# Substitutions in a nanobody against a FeoA family protein

The target is a FeoA family protein from Geminocystaceae.

Target sequence: MSNYFPLSDLKVGSQAIVAKLETQDEGIIRHLMAMGVIQGVNISLESKFPSYVLSVGKSRTALDKETASIIYVSQD

Starting nanobody, numbered sequentially along the chain: QVQLQESGGGVVGPGGSLRLACAFSGRIYSQLPSAWFRQTPGEERDFVAAIEWKDGDPSYGDFVEGRFTITRDNAKNTVNLQMNFLKPEDTADYYCAALVRTRGNGLQIYWGQGTQVTVSS

Predicted complex (target, then binder):
């Protein structure tokens, strides 16, 4: 059974699957989808400072703190 | 419930073109963003492209480099991926995904079953 935890608790250098996007703001979800960061997708966390940088496959994207704060991930 | 079905995959030579389509079935509560991903065996899914239904600029994964174009046909309820200048590296299963508002559960991602694209001479 997988536990979901905030992206902010993921260790830099680790991979996880996006488990849920904890928002009802369709605009935020559309923005994340345009970067490929949606439920069911594997991501790697490359940095948290100065901004969150994720890899989705071979593509990289940067997120501001507010956007990163609604991402929950799973490692199981 | 929404189901997504990809079509248009096949075998093509390097430099060739293919046009993929993602068809939606069932009721759709809103015109929500859709995306294409691809996956090679043993690798993670790569982000290919995304589009808003009415007014969003499309976005593309870094590797696309201007070769693919995502469009939508709201009358046919499809999202299409025009793939030009195909390379052997583009060989993969291509999946579509859509963000759908469902009754009582909010927003959910639905995935299709995939269509195989093979680029070989």
């Amino acid at each position: 059974m997988s536990n979901y935890f905030p992206l902010s608790d993921l260790k830099v250098g680790s991979q996880a699957i996006v488990a849920k996007l904890e928002t009802q703001d369709e605009g935020i979800i559309r923005h994340l989808m345009a970067m490929g960061v949606i439920q069911g997708v594997n991501i790697s966390l490359e940095s948290k400072f100065p901004s969150y940088v994720l890899s989705v496959g071979k593509s990289r994207t940067a997120l501001d703190k507010e956007t990163a704060s609604i991402i929950y991930v799973s490692q199981d | 419930q929404v189901q997504l079905q990809e079509s248009g995959g096949g075998v093509v030579g390097p430099g060739g073109s293919l046009r993929l389509a993602c068809a939606f079935s069932g009721r759709i509560y809103s015109q929500l963003p859709s995306a294409w991903f691809r996956q090679t065996p043993g690798e993670e899914r790569d982000f290919v492209a995304a589009i808003e239904w009415k007014d969003g600029d499309p976005s593309y994964g870094d590797f696309v480099e201007g070769r693919f174009t995502i469009t939508r046909d709201n009358a046919k309820n499809t999202v299409n991926l025009q793939m030009n200048f195909l390379k052997p590296e583009d060989t993969a299963d291509y999946y579509c995904a859509a963000l759908v508002r469902t009754r009582g559960n909010g927003l959910q991602i639905y995935w299709g079953q995939g269509t195989q694209v093979t680029v070989s001479s």

Every structure here is computed, and every gain, loss or neutral effect is an estimate that has not been measured.

## Round 1: A97P

The binder's A97, in CDR3, only grazes target M33 and I38. Relative to the parent (the best design so far), A97P is predicted to leave the association with the target about the same.

Proline reaches the same residues just as lightly, while elsewhere binder D62 stops packing against target S59. The small ring seems to fit without adding anything useful, and A97 stays.

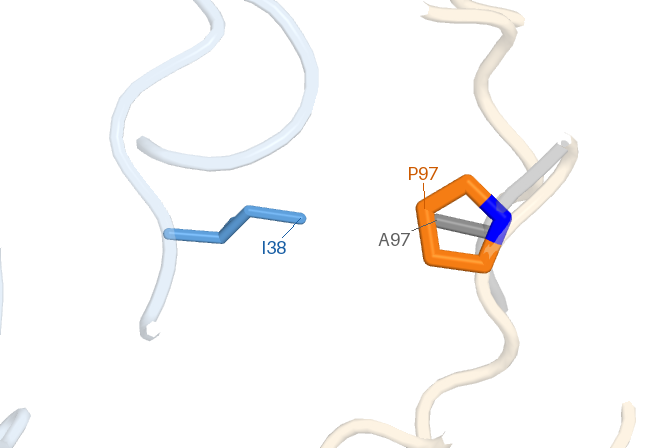
A97P near target I38, with the old side chain in gray, the new one in orange and target residues in blue. Dashes in these pictures mark polar contacts in a single prediction; only those that persist from model to model count as bonds in the text.

## Round 2: I109T

I109, in the binder's CDR3, rests against target I38. I109T is likely neutral for binding, according to the model.

The smaller, more polar threonine only brushes target I38 and Q39. Binder A50 also loses its packing with target A34, and binder L107 with target E26. Since these losses cost little, the contacts are probably not decisive. The parent keeps I109.

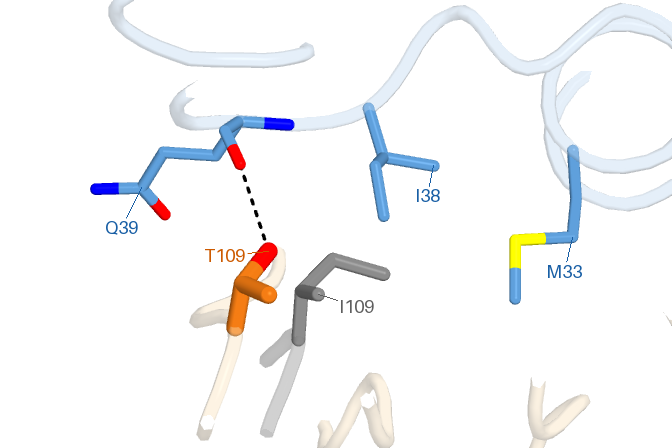
I109T with target M33, I38 and Q39.

## Round 3: S59W+L107K

The binder's S59, in CDR2, lies against target A34 and hydrogen-bonds to its backbone. Binder L107, in CDR3, packs against target E26 and I29. Together, the substitutions weaken predicted affinity.

No reliable pose emerges, so there are no new contacts to inspect. Tryptophan cannot reproduce serine's hydroxyl bond and may be too large this close to the target helix, but its effect cannot be separated from that of the lysine. Both are dropped.

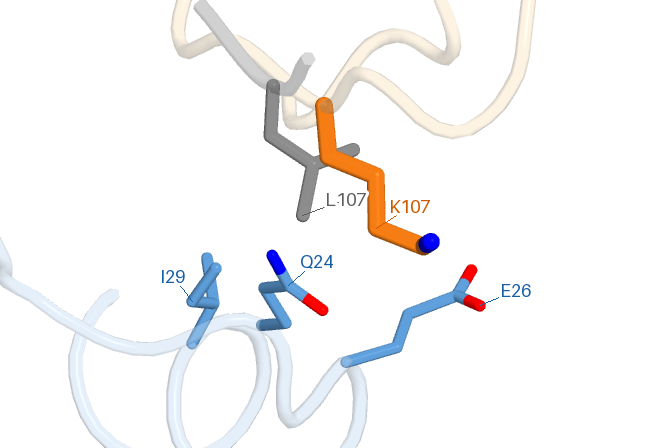
L107K with target Q24, E26 and I29.

## Round 4: P33Y+A97Y

Binder P33, in CDR1, packs against target R30, and binder A97 sits at the edge of target M33 and I38. Compared with the parent, P33Y+A97Y weakens the modelled association.

The complex cannot be placed with confidence. Two large aromatic rings replace compact side chains near the target surface, so crowding is plausible, though either tyrosine could be responsible. The parent is unchanged.

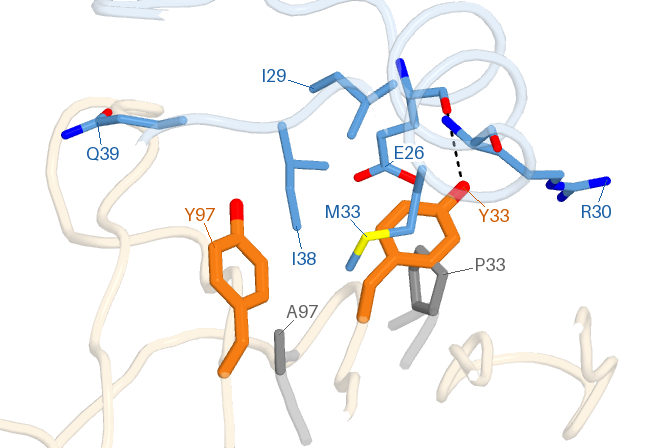
P33Y+A97Y with target residues including R30, M33 and I38.

## Round 5: P33L

This time the binder's P33, which leans on target R30, is replaced alone. P33L is expected to be neutral for binding.

Leucine keeps the contact with target R30 and extends to M33 and A34, while binder L99 gains packing against target R30. The site evidently accepts an aliphatic side chain, but touching more of the target does not by itself improve a design. P33 stays.

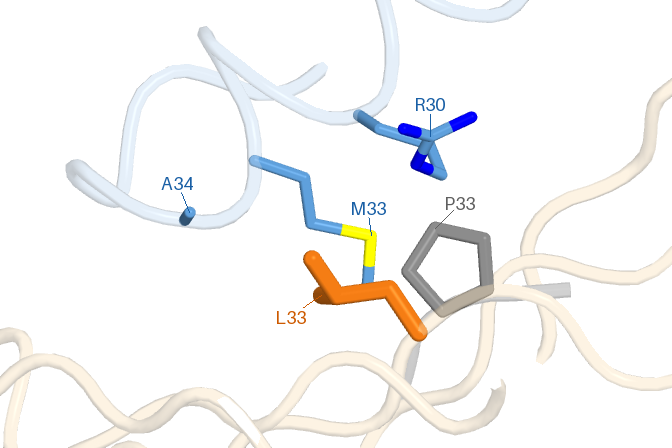
P33L with target R30, M33 and A34.

## Round 6: L32H+S34M+A97F

In the binder's CDR1, L32 has no lasting contact with the target and S34 just reaches target M33. Binder A97 lightly meets target M33 and I38. The combination lowers predicted affinity.

Again the model finds no trustworthy pose. Both variants with an aromatic residue at binder position 97 have fared this way, whereas proline is tolerated, which suggests limited room there. Neither aromatic is tested alone, so this remains an inference. All three substitutions are discarded.

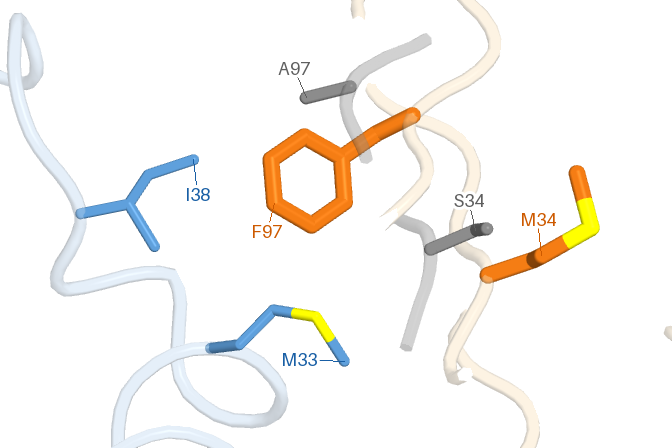
A97F+S34M with target M33 and I38.

## Round 7: P33V+G106K

Binder P33 packs against target R30, and binder G106, in CDR3, skims target Q24. Relative to the parent, P33V+G106K strengthens the computed association.

Valine packs against both target R30 and M33, and binder L32 and L99 now also rest on target R30. K106 makes no steady contact. A compact hydrophobic residue may help its neighbors close around the nonpolar stem of the arginine. However, leucine made similar contacts without benefit, and the lysine may contribute too. This design becomes the parent.

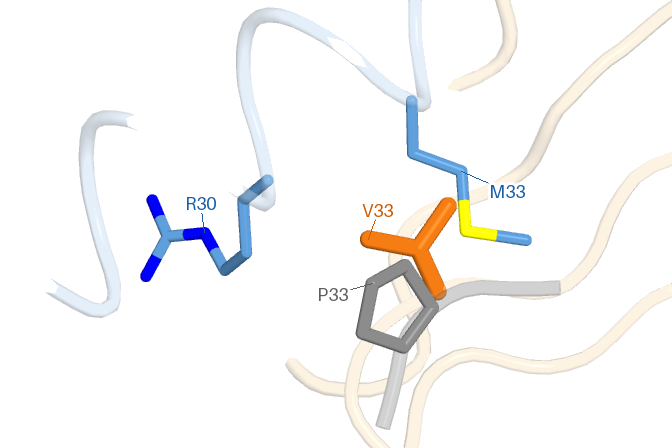
P33V with target R30 and M33.

## Round 8: G104R+K106G

Neither G104 nor K106, both in the binder's CDR3, holds a contact with the target. G104R+K106G is predicted to be neutral for binding.

The new arginine and the restored glycine also stay clear of the target. This hints that K106 is dispensable and that V33 matters more in the previous round. The test is imperfect, because the pair also moves a positive charge along the loop, and R104 could be standing in for K106. The parent keeps G104 and K106.

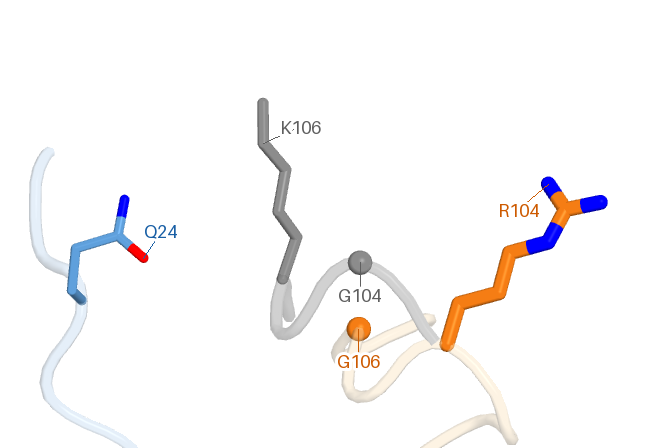
K106G+G104R near target Q24.

## Round 9: T102V+G104R+L107I

In the binder's CDR3, T102 and G104 have no persistent target contacts, while L107 lies against target E26 and I29. The three substitutions together reduce predicted affinity.

V102 and R104 remain out of contact, and I107 keeps target E26 but loses I29. Isoleucine branches closer to the backbone than leucine does and may fit this spot less well. That makes it the most visible suspect, although this round does not isolate it. The parent stands.

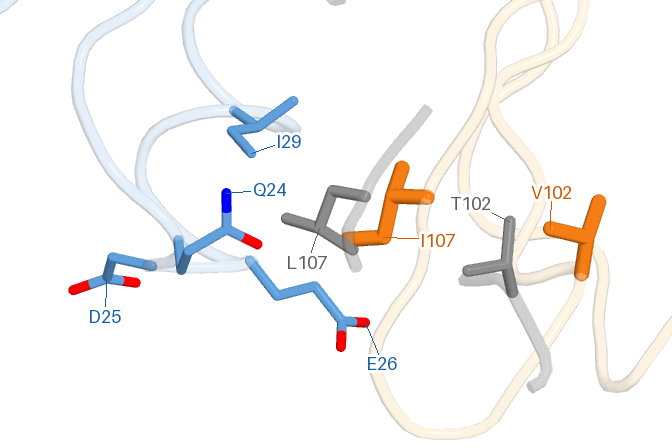
L107I+T102V with target Q24, D25, E26 and I29.

## Round 10: N105R

The binder's N105, in CDR3, does not engage the target. Relative to the parent, N105R makes no appreciable difference to the modelled association.

Arginine finds no partner either. Extra positive charge in this part of the loop appears to be tolerated but of little use by itself, so the substitution is not adopted.

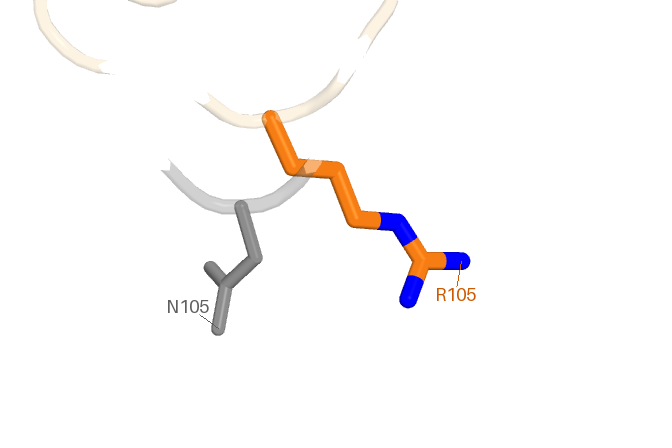
N105R, with no target residue near enough to be drawn.

## Round 11: K54R+N105R+L107R

Binder K54, in CDR2, sits close to the like charge of target R30. Binder N105 makes no contact, and binder L107 packs against target E26 and I29. The combination is likely beneficial for binding, as modelled.

R54 only grazes target R30, R105 remains free, and R107 preserves the packing against target E26 and I29. Binder L99 loses its contact with target R30. Arginine plausibly suits position 107 because its long stem can pack like leucine while bringing positive charge toward an acidic residue. N105R alone was neutral, which points toward the other two substitutions without distinguishing them. All three enter the new parent.

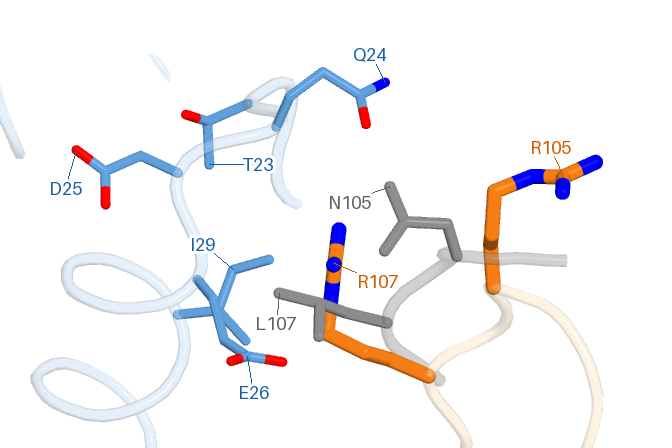
L107R+N105R with target residues including Q24, E26 and I29.

## Round 12: W53R

W53, in the binder's CDR2, makes no sustained contact with the target. W53R sharply weakens predicted affinity.

Arginine makes none either, so contacts do not explain the loss. The tryptophan may support the shape of the binder's loops, or another positive charge may be unwelcome in a loop that passes target R30. W53 is retained.

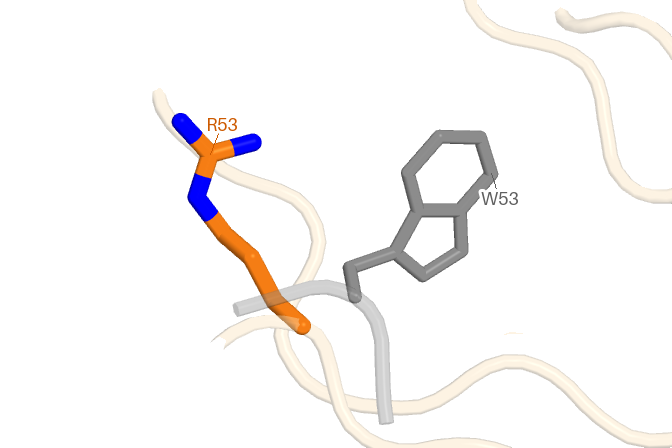
W53R, with no target residue within drawing range.

## Round 13: K106G+R107I+Q108K

Of these neighbors in the binder's CDR3, only R107 touches the target steadily, at E26 and I29. Relative to the parent, K106G+R107I+Q108K weakens the predicted association.

I107 still packs against both residues, G106 and K108 make no lasting contact, and binder L99 regains target R30. With the packing preserved, loss of positive charge beside target E26 is a reasonable explanation, though the flanking substitutions could share the blame. None is carried forward.

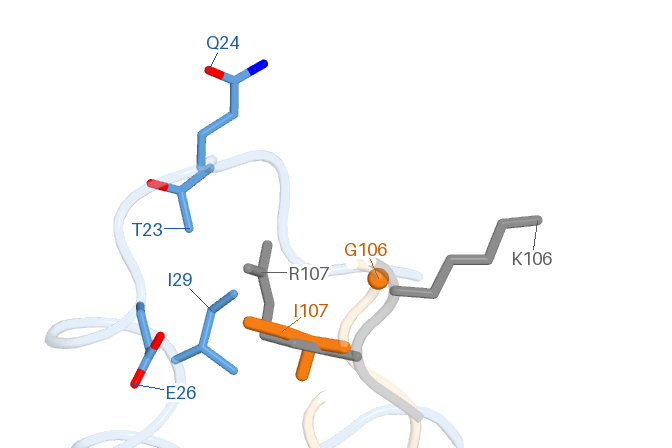
R107I+K106G with target T23, Q24, E26 and I29.

## Round 14: L32I+R54Y+A98G

In the current parent, binder L32 packs against target E26 and R30. Binder R54 brushes target R30, and binder A98, in CDR3, brushes target M33. The combination is expected to be strongly detrimental to binding.

I32 keeps target R30 but loses E26, Y54 has no steady contact, and G98 still grazes target M33. Isoleucine may lack the reach of leucine, and glycine may loosen the base of CDR3, but the damage cannot be assigned to one substitution. The parent is kept.

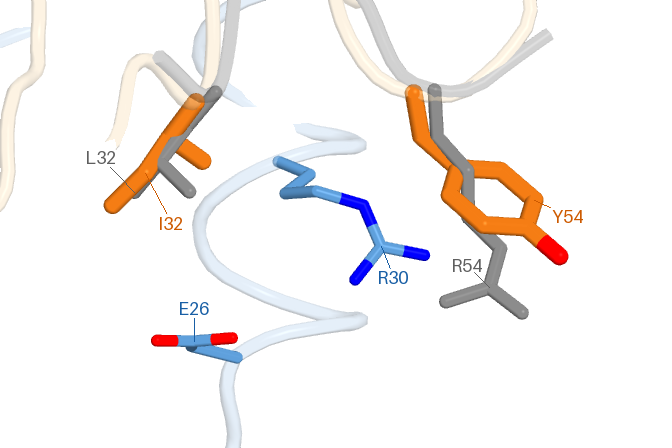
L32I+R54Y with target E26 and R30.

## Round 15: P58T

The binder's P58, in CDR2, has no stable contact with the target. P58T lowers predicted affinity.

Threonine is also out of contact, so the interface offers no direct explanation. Proline restricts the backbone and may help position the next residue, binder S59, for its hydrogen bond to target A34. P58 stays.

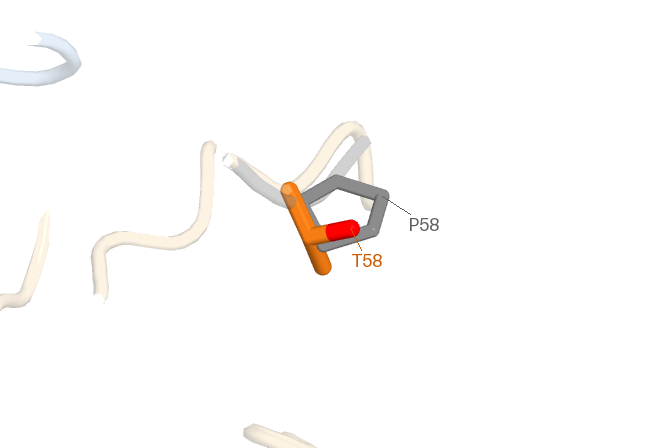
P58T, with no target residue close enough to show.

## Round 16: L32T

Binder L32, which spans target E26 and R30, is now changed alone. Compared with the parent, L32T greatly weakens the computed association.

Like isoleucine earlier, threonine keeps target R30 and loses E26. Both side chains branch next to the backbone, and the shared loss suggests that leucine's shape is needed to cover these residues, a helical turn apart. This round shows that position 32 matters in its own right, and L32 remains.

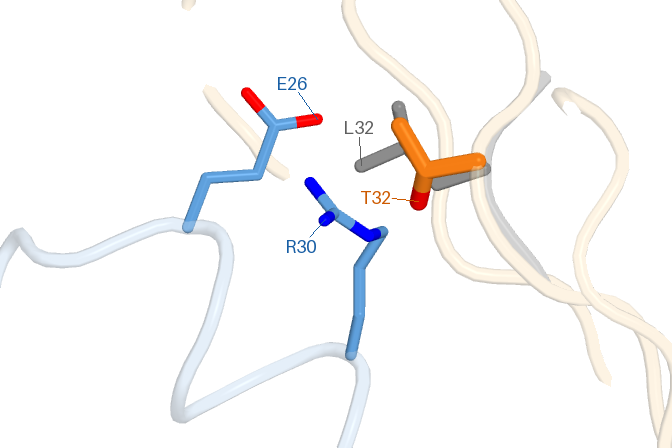
L32T with target E26 and R30.

## Round 17: T102V

T102, in the binder's CDR3, makes no regular contact with the target. On its own, T102V is predicted to be beneficial for binding.

Valine makes no steady contact either, but binder L99 recovers its packing against target R30. Exchanging a hydroxyl for a methyl group may settle the loop and so act indirectly. The same substitution was part of the weaker design in round 9, where its companions or the different parent may have masked its value. This design becomes the parent.

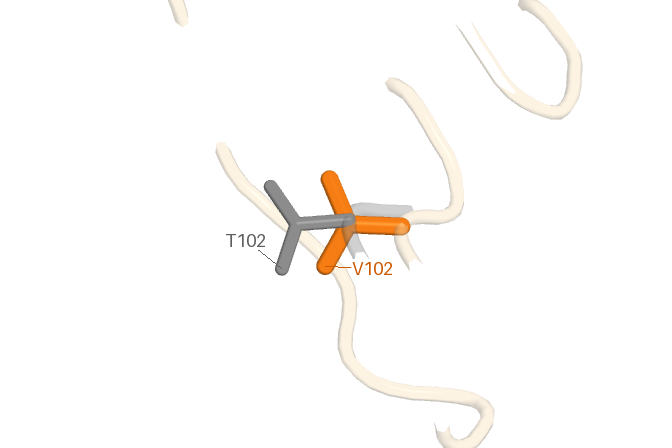
T102V, with no target residue near enough to appear.

## Round 18: W53R

Binder W53 still has no steady target contact, and its substitution is repeated in the parent that carries V102. W53R greatly reduces predicted affinity.

R53 does not engage the target. Binder R101 is no longer close to the like charge of target R30, but any relief from that is evidently insufficient. A large loss in two parents supports an indirect role for the tryptophan, though the contacts do not reveal what it is. W53 stays.

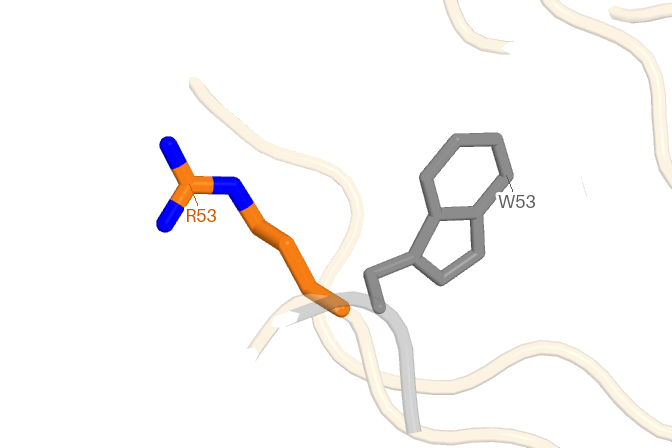
W53R in the V102 parent, with no target residue close enough to be drawn.

## Round 19: R107I

In this parent, binder R107 packs against target E26 and I29 and also forms a salt bridge with E26. Relative to the parent, R107I weakens the modelled association by a large margin.

Isoleucine preserves the packing but cannot form the salt bridge. Binder R101 also ceases to sit near target R30, which does not rescue the design. This single substitution supports the reading of rounds 11 and 13: the charge at position 107 probably matters beyond the packing. R107 is retained.

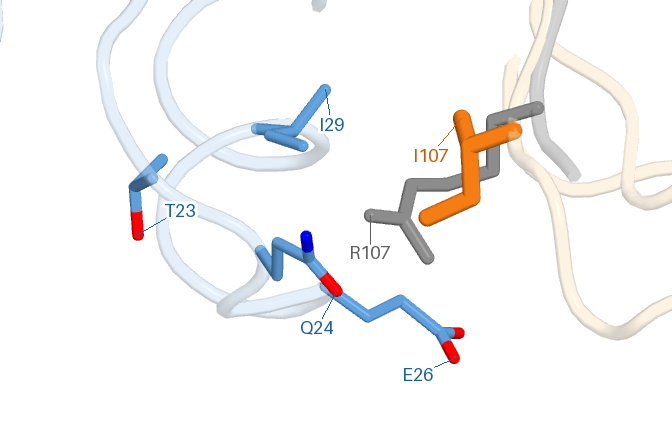
R107I with target T23, Q24, E26 and I29.

## The final design

The best design overall comes from round 17 and carries P33V+K54R+T102V+N105R+G106K+L107R. It is predicted to bind far better than the starting nanobody, with moderate confidence in the modelled interface.

Final sequence: QVQLQESGGGVVGPGGSLRLACAFSGRIYSQLVSAWFRQTPGEERDFVAAIEWRDGDPSYGDFVEGRFTITRDNAKNTVNLQMNFLKPEDTADYYCAALVRVRGRKRQIYWGQGTQVTVSS

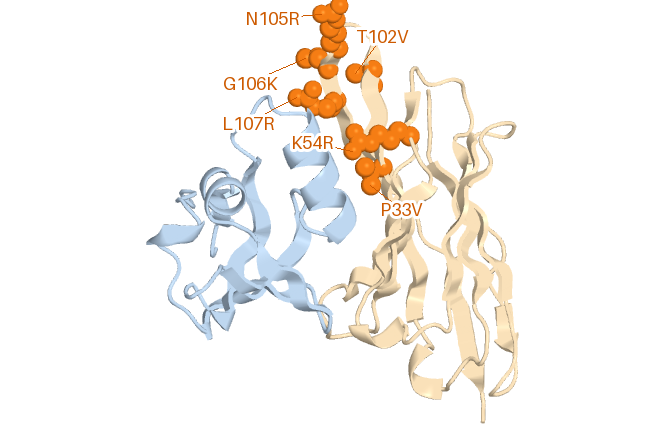
The whole final complex, with the target in pale blue, the binder in pale orange and side chains that differ from the start as orange spheres.

## What this target wants from a binder

The predictions favor a binder that covers the target helix from E26 to A34 with well-fitted aliphatic side chains and complementary charges. Leucine at binder position 32 spans target E26 and R30, a compact valine at 33 meets R30 and M33, and L99 lies across I29, R30 and M33. Arginine is favored at binder position 107, where it both packs and pairs with target E26. Binder R101 also pairs with target E26, and binder E52 with target R30, while binder S59 hydrogen-bonds to the backbone of target A34.

The binder's framework supplies much of the rest. F37, F47 and W111 cover a largely nonpolar target patch that includes M35, G36, I38 and V41, while E43 and D46 engage target K58, and D62 meets target S59 and R60. These positions are never varied, so their importance is inferred from structure alone.

Away from direct contact, the predictions favor W53, P58 and V102 in the binder, whereas positions 104 to 106 and 109 seem more forgiving. They argue against threonine at 32, arginine at 53, threonine at 58 and isoleucine at 107. More tentatively, since the evidence comes from combined substitutions, they disfavor isoleucine at 32 and bulky aromatic residues at 33, 59 and 97.